# Fitting a nanobody to a cytoplasmic protein

The target was a cytoplasmic protein, or possibly one domain of it, with this sequence: MKTPLNMLHDIVAQISEGTTLLEMIYINTEEMNEETDCALTCIIRSFDKTSEIAYAYIEELAKNEKAAPSHRRKYN

The starting binder was a 126-residue nanobody: EVQLVESGGGLVQPGGSLRLSCAASGFNFDYYNMYWVRQAPGKGLEWVATITAATNTTYYVDSVKGRFTISRDNAKKSLYLQMNSLRAEDTAVYYCARIDLDSPGPDRAAAIFGYRGQGTLVTVSS

Backbone model:
């Protein structure tokens, strides 16, 4: 059973993989109509924002684990 | 403000090696995919390598696969490119970059890699 902190790391890893593929498509496409360009940048911005929120929560959970010895939230 | 400072370039003979470094500041380096791009004399920007933020998964343009290795150190906010078996066609100004989606311009490659430093020159010549 994974901890909430480990589950957030897994979520960020999956988002990072998707974001990277979108960025590489965007970088390597020579011509792109305006609608496609906007759609790709909008999706990439959305994933970046989601990652940012997840990283903030990861930092908060890591801080709480350091402050709490052994009886804090645990595996089910 | 985003700052990226590349270093480690120089003159090297074919078959030689160089290690490029990039110091990052002014943003959450750990959260962003990072890129090396290069510009050969008289040519546009070319993507060279990518390393992902979360998993450190690496991607390379075909011409450098097996010769170049991208890496990062999030604790030092630093990005690296180990370049081995250098060839004359690798001669370029190398830039450490982050994608900038908010800066459209007449050259898509230059606009996409809008967050980049001044670059470091690599010259491969006998």
């Amino acid at each position: 059973m994974k901890t909430p902190l480990n589950m957030l790391h897994d979520i960020v890893a999956q988002i990072s993989e998707g974001t990277t593929l979108l960025e590489m498509i965007y970088i390597n496409t020579e011509e792109m109509n305006e609608e496609t360009d906007c759609a790709l940048t909008c999706i990439i911005r959305s994933f970046d924002k989601t990652s940012e929120i997840a990283y903030a929560y990861i930092e908060e959970l890591a801080k709480n684990e350091k402050a709490a010895p052994s009886h804090r939230r645990k595996y089910n | 403000e985003v700052q990226l400072v590349e270093s480690g370039g120089g003159l090297v003979q074919p078959g030689g090696s160089l290690r490029l470094s990039c110091a990052a500041s002014g943003f959450n380096f750990d959260y962003y995919n990072m890129y090396w791009v290069r510009q050969a004399p008289g040519k546009g920007l070319e993507w060279v390598a990518t390393i992902t933020a979360a998993t450190n998964t690496t991607y390379y343009v075909d011409s450098v696969k097996g010769r170049f290795t991208i890496s990062r150190d999030n604790a030092k906010k630093s990005l690296y490119l180990q370049m081995n078996s250098l060839r004359a066609e690798d001669t370029a100004v190398y830039y450490c970059a982050r994608i900038d989606l908010d800066s459209p311009g007449p050259d898509r490659a230059a606009a996409i890699f809008g967050y980049r430093g001044q670059g470091t020159l690599v010259t491969v010549s006998s």

The site was largely helical. It combined nonpolar target side chains such as M24, I27 and I44 with charged ones such as E23 and R45. Residues are numbered sequentially along each chain, not by an antibody convention.

All structures and binding outcomes here came from computation rather than experiment. Each candidate was made from, and compared with, the working design, meaning the best binder up to that point.

## CDR1 and CDR3 against the helices

The first candidate combined Y to A at position 31, L to G at position 101 and F to Y at position 113. Binder Y31 had contacted target Y55 and E59, L101 had rested against target Y26, T41, I44 and R45, and F113 against target I27. This variant was predicted to bind worse. It could not be placed reliably; lost packing was plausible, but no single edit could be blamed.

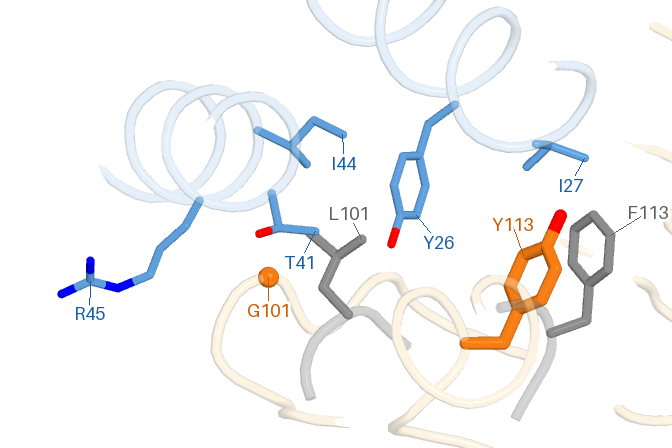
L to G at position 101 and F to Y at position 113, with old side chains gray, new ones orange, and target Y26, I27, T41, I44 and R45 blue. In every panel, a dashed line is a polar contact in that particular model; the text follows the consensus of the predictions, so the two can differ.

N to L at position 33 replaced a side chain that hydrogen-bonded to target T20 and E23. There was reason to expect weaker binding. No dependable structure emerged, though leucine may have been too bulky here.

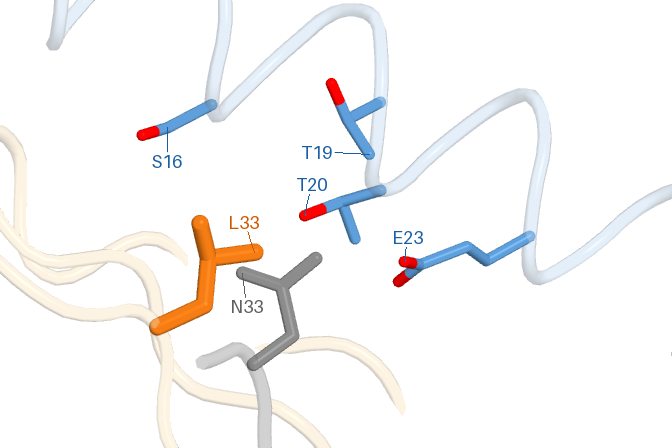
N to L at position 33, with target S16, T19, T20 and E23.

D to G at position 30 removed a side chain that grazed target Y55. The edit left predicted affinity about unchanged. Glycine made no lasting contact, suggesting that the aspartate had contributed little.

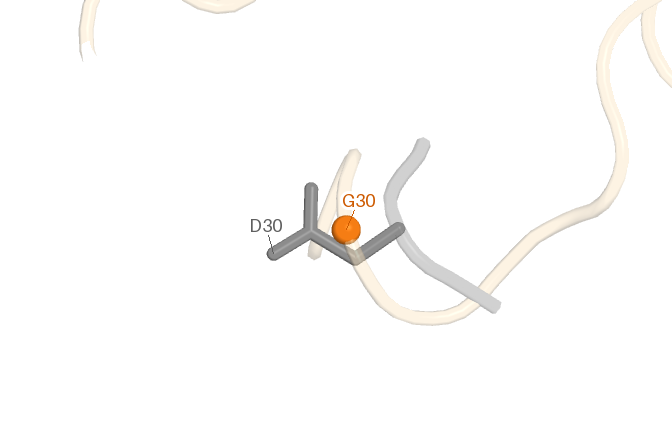
D to G at position 30, with no target residue close enough to draw.

L to V at position 101 shortened the side chain lying against target Y26, T41, I44 and R45. The variant was predicted to bind about as well. Valine lost the Y26 contact and a backbone hydrogen bond to R45, but its remaining packing apparently sufficed.

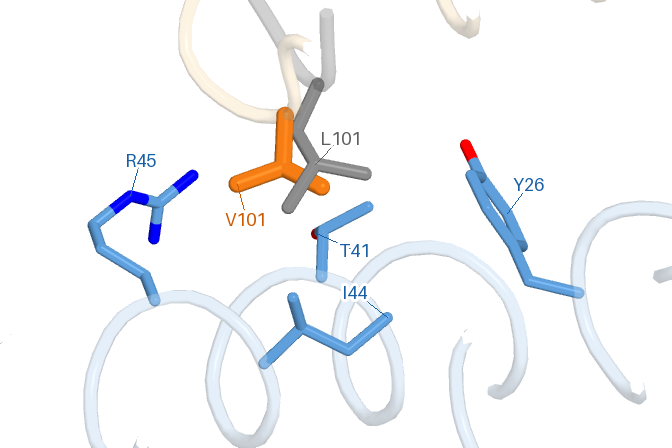
L to V at position 101, with target Y26, T41, I44 and R45.

N to A at position 33 removed the amide bonded to target T20 and E23. Binding was expected to be stronger, and this candidate replaced the start as the working design. Alanine packed against T20, while binder T55 and Y59 gained contacts with target E17 and L21, respectively. A smaller residue probably let the neighbouring CDR2 settle closer.

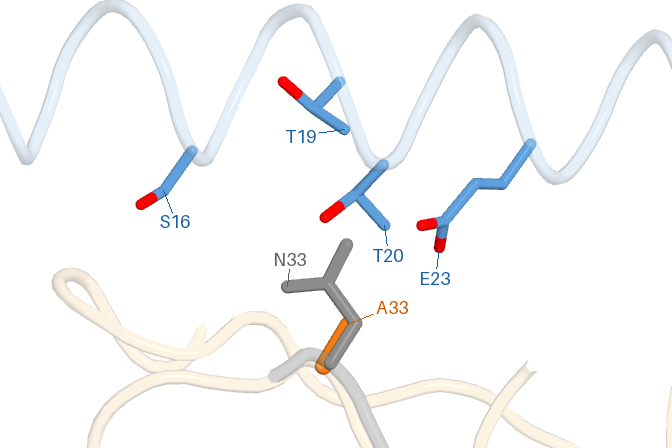
N to A at position 33, with target S16, T19, T20 and E23.

## The central face and its flanks

The next edits were Y to L at position 31, Y to P at position 35 and T to E at position 50. Binder Y31 had touched target Y55, Y35 had hydrogen-bonded to target E23 and packed against I27, and T50 had touched target M24. Together they lowered predicted affinity. Leucine touched target E52 and Y55, but proline made no stable contact, and glutamate lay near target E23. Lost tyrosine contacts and charge repulsion may both have mattered.

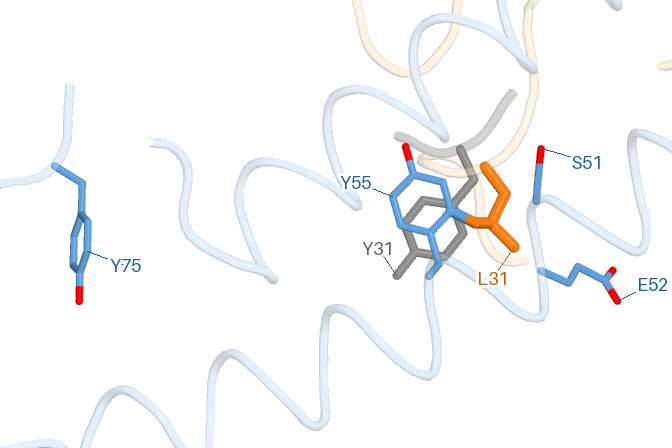
Y to L at position 31, with target S51, E52, Y55 and Y75.

Y to F at position 59 came with L to D at position 101 and R to S at position 108. Binder Y59 had covered target L21 and M24, L101 had occupied the patch around target I44, and R108 had hydrogen-bonded to the target backbone at Y26 and T29. The variant was predicted to bind far worse. Its placement was uncertain, but burying a charge in leucine's place was one possible cost.

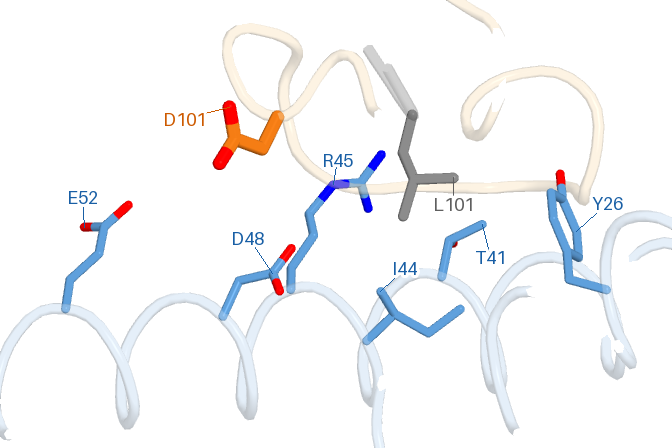
L to D at position 101, laid onto the earlier design's pose, with target Y26, T41, I44, R45, D48 and E52.

Y to R at position 59 and L to W at position 101 altered the same contacts around target M24 and I44. There was reason to expect weaker binding. Arginine kept target L21 but lost M24. Tryptophan added a hydrogen bond to target E23, while binder D102 lost its salt bridge to target R45. The larger ring may have disturbed its neighbour.

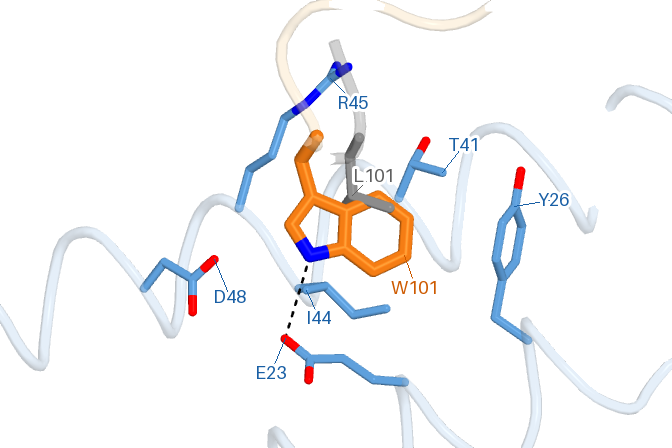
L to W at position 101, with target E23, Y26, T41, I44, R45 and D48.

A to S at position 54 and I to N at position 99 changed residues that touched target A13, and target E23 and I27, respectively. The pair left predicted affinity about the same and was not retained. Serine hydrogen-bonded to target Y55, and asparagine to target E23 and D48, but packing on target I27 and T41 diminished. Polar gains seemed to balance nonpolar losses.

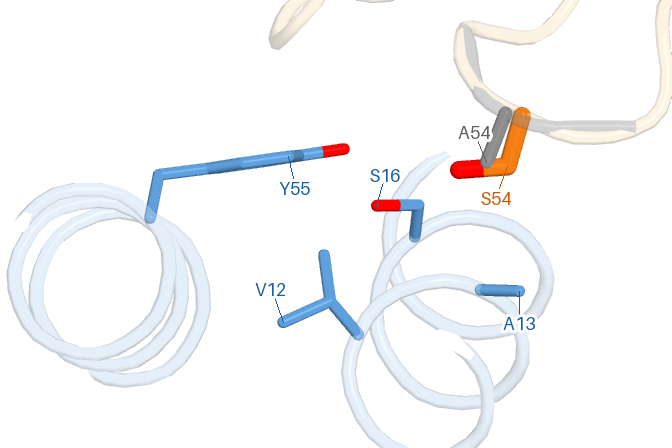
A to S at position 54, with target V12, A13, S16 and Y55.

Y to N at position 31 and Y to H at position 35 replaced the tyrosine on target Y55 and the one on target E23 and I27. This variant was predicted to bind far worse. Asparagine still met Y55, whereas histidine scarcely reached its partners. That pointed toward position 35 without isolating it.

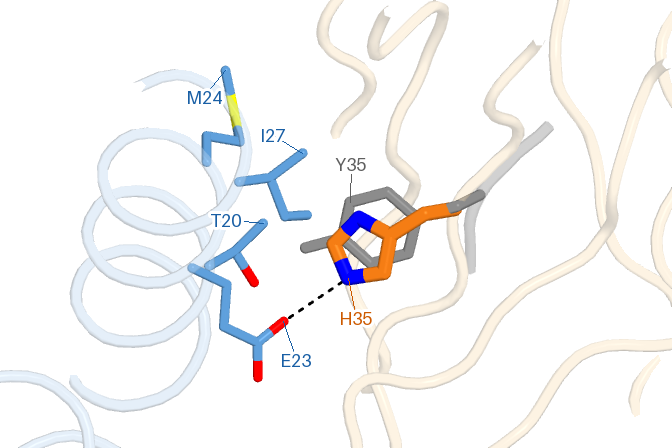
Y to H at position 35, with target T20, E23, M24 and I27.

Another candidate joined Y to K at position 35, T to Y at position 50 and L to W at position 101. The old residues had contacted target E23 and I27, M24, and the I44 patch, respectively. Much weaker binding was expected. No trustworthy arrangement was found, so crowding by the two larger rings remained a conjecture.

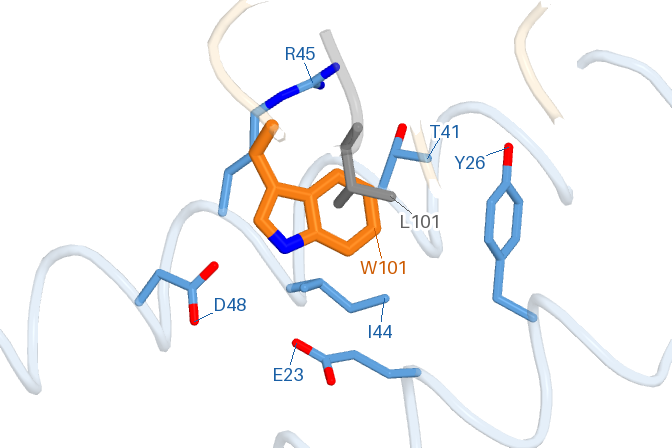
L to W at position 101, laid onto the earlier design's pose, with target E23, Y26, T41, I44, R45 and D48.

Y to I at position 59 exchanged only the ring lying over target L21 and M24. The edit lowered predicted affinity. Isoleucine merely brushed target T20, L21 and M24, suggesting that tyrosine's reach and flat surface suited this spot.

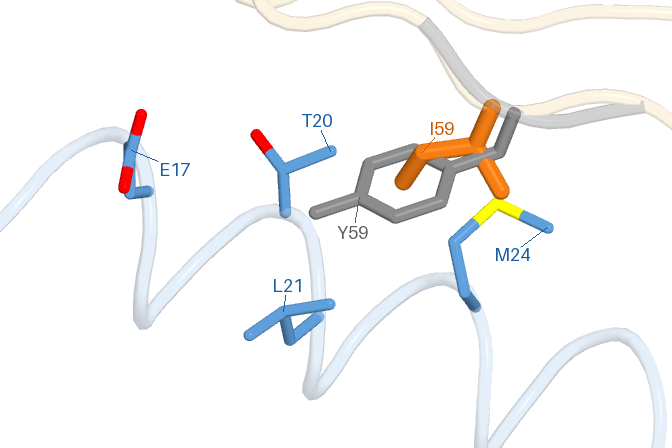
Y to I at position 59, with target E17, T20, L21 and M24.

Y to I at position 31 and Y to T at position 35 again changed the partners of target Y55, E23 and I27. The variant was predicted to bind worse. Isoleucine packed against target E52 and Y55, but threonine held no steady contact and was probably too short to span the gap.

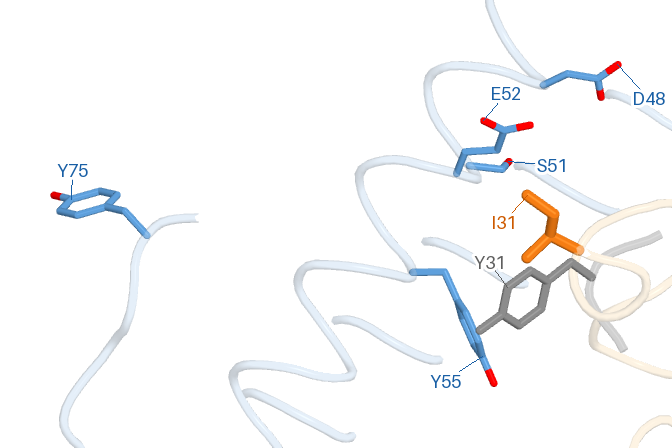
Y to I at position 31, with target D48, S51, E52, Y55 and Y75.

## The loop edges and the CDR2 surface

D to G at position 30 was paired with A to L at position 109. The aspartate had skimmed target Y55, and the alanine had no regular partner. There was reason to expect stronger binding, and both edits entered the working design. Leucine lightly touched target I27, whose backbone gained a hydrogen bond from binder R108. Because the glycine edit had earlier been neutral alone, leucine was the likelier contributor, perhaps by adjusting CDR3.

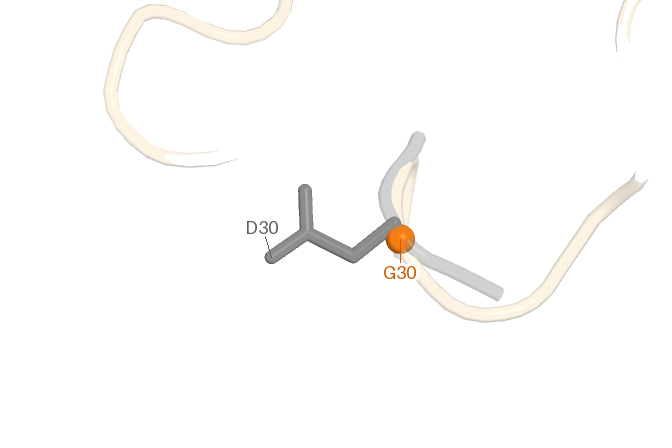
D to G at position 30, with no target residue within drawing distance.

T to V at position 50, T to H at position 55 and R to M at position 108 followed. Binder T50 had touched target M24, T55 had hydrogen-bonded to target E17, and R108 to the backbone of target Y26, I27 and T29. These edits reduced computed affinity. Valine and histidine maintained contacts, but methionine only grazed Y26. Its side chain cannot donate hydrogen bonds, a plausible source of the loss.

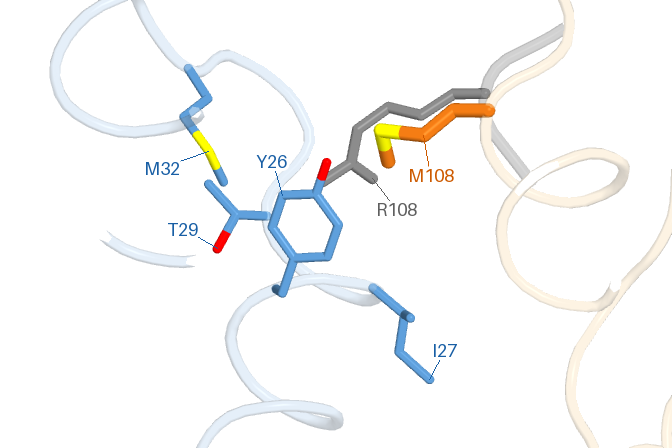
R to M at position 108, with target Y26, I27, T29 and M32.

A to N at position 33 and D to Y at position 102 replaced the alanine on target T20 and the aspartate paired with target R45. The variant was predicted to bind worse. Asparagine regained its hydrogen bonds, but binder T52 and T55 lost contacts with target E17, and tyrosine offered packing in place of a salt bridge. Either edit could have been costly.

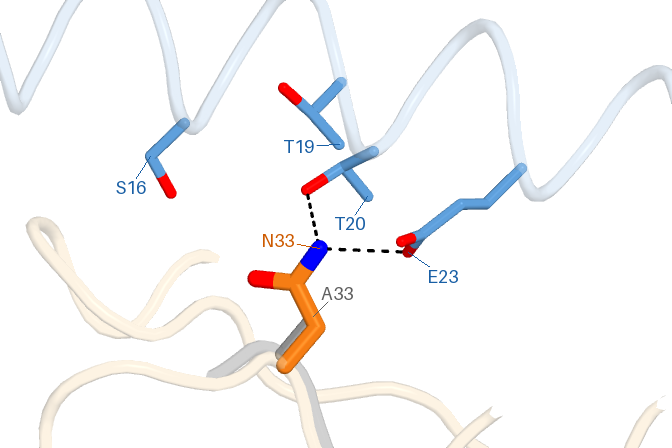
A to N at position 33, with target S16, T19, T20 and E23.

T to S at position 52 accompanied S to T at position 103 and P to R at position 104. Of the old residues, only T52 had consistently touched the target, at E17 and T20. Binding was expected to be stronger, and all three edits joined the working design. Serine kept the E17 hydrogen bond, and binder A53 and A54 gained backbone hydrogen bonds to target S16. Binder T103 stayed unengaged, while R104 formed a salt bridge with target D37 despite lying near the like charge of target R45. Closer CDR2 seating and the new charge pair may both have helped.

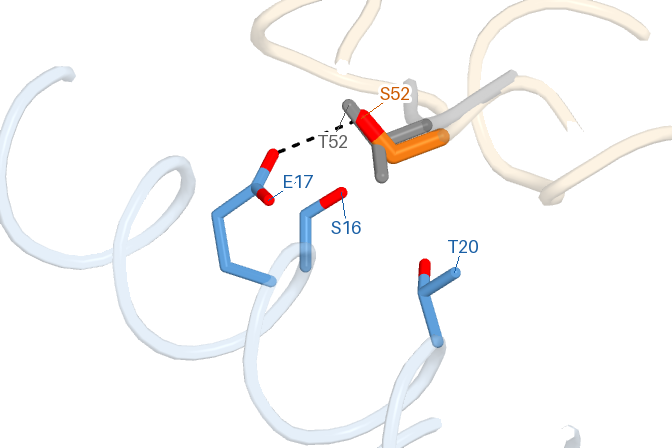
T to S at position 52, with target S16, E17 and T20.

Y to F at position 31 and I to V at position 99 trimmed the residues touching target Y55, and target E23 and I27, respectively. The pair left predicted affinity about unchanged and was not carried forward. Phenylalanine kept Y55 and valine kept E23, suggesting that the removed hydroxyl and methyl groups mattered little.

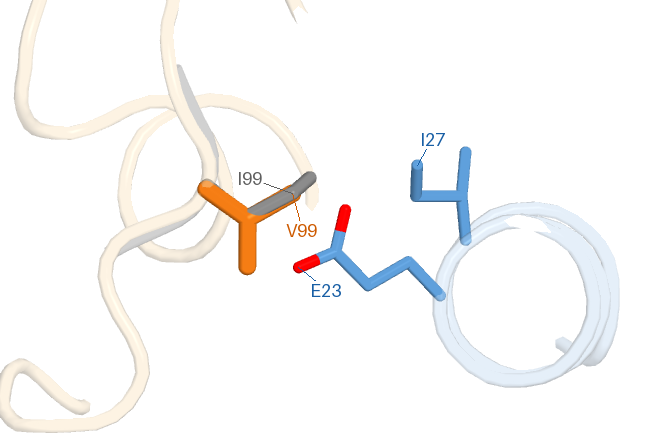
I to V at position 99, with target E23 and I27.

## The interface as a whole

The best design carried G30, A33, S52, T103, R104 and L109: EVQLVESGGGLVQPGGSLRLSCAASGFNFGYYAMYWVRQAPGKGLEWVATISAATNTTYYVDSVKGRFTISRDNAKKSLYLQMNSLRAEDTAVYYCARIDLDTRGPDRLAAIFGYRGQGTLVTVSS

It was predicted to bind far better than the start, with moderate confidence in the modelled interface.

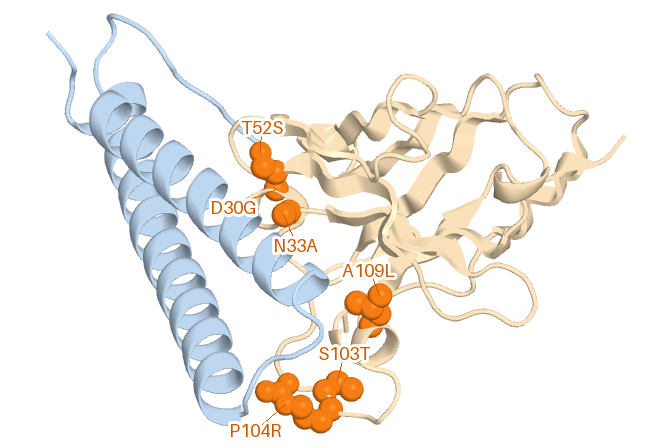
The whole final complex, with the target pale blue, the binder pale orange and side chains that differ from the start as orange spheres.

The predictions favored a small residue at binder position 33 against target T20, with tyrosines at position 35, for target E23 and I27, and position 59, for target L21 and M24. They favored an aliphatic residue at position 101 near target I44, and retained nonpolar I112 and F113 against target I27. Around this core, the preferred design offered hydroxyls at positions 52, 55 and 57 to target E17, aspartate at 102 to target R45, arginine at 104 to target D37, and arginine at 108 to the target backbone.

The predictions disfavored larger residues at position 33, loss of either central tyrosine, an acid at position 50, glycine, aspartate or tryptophan at position 101, and replacement of binder D102 or R108. The evidence was clearest at positions 33 and 59, where single edits changed the outcome; most other preferences were inferred from combined edits.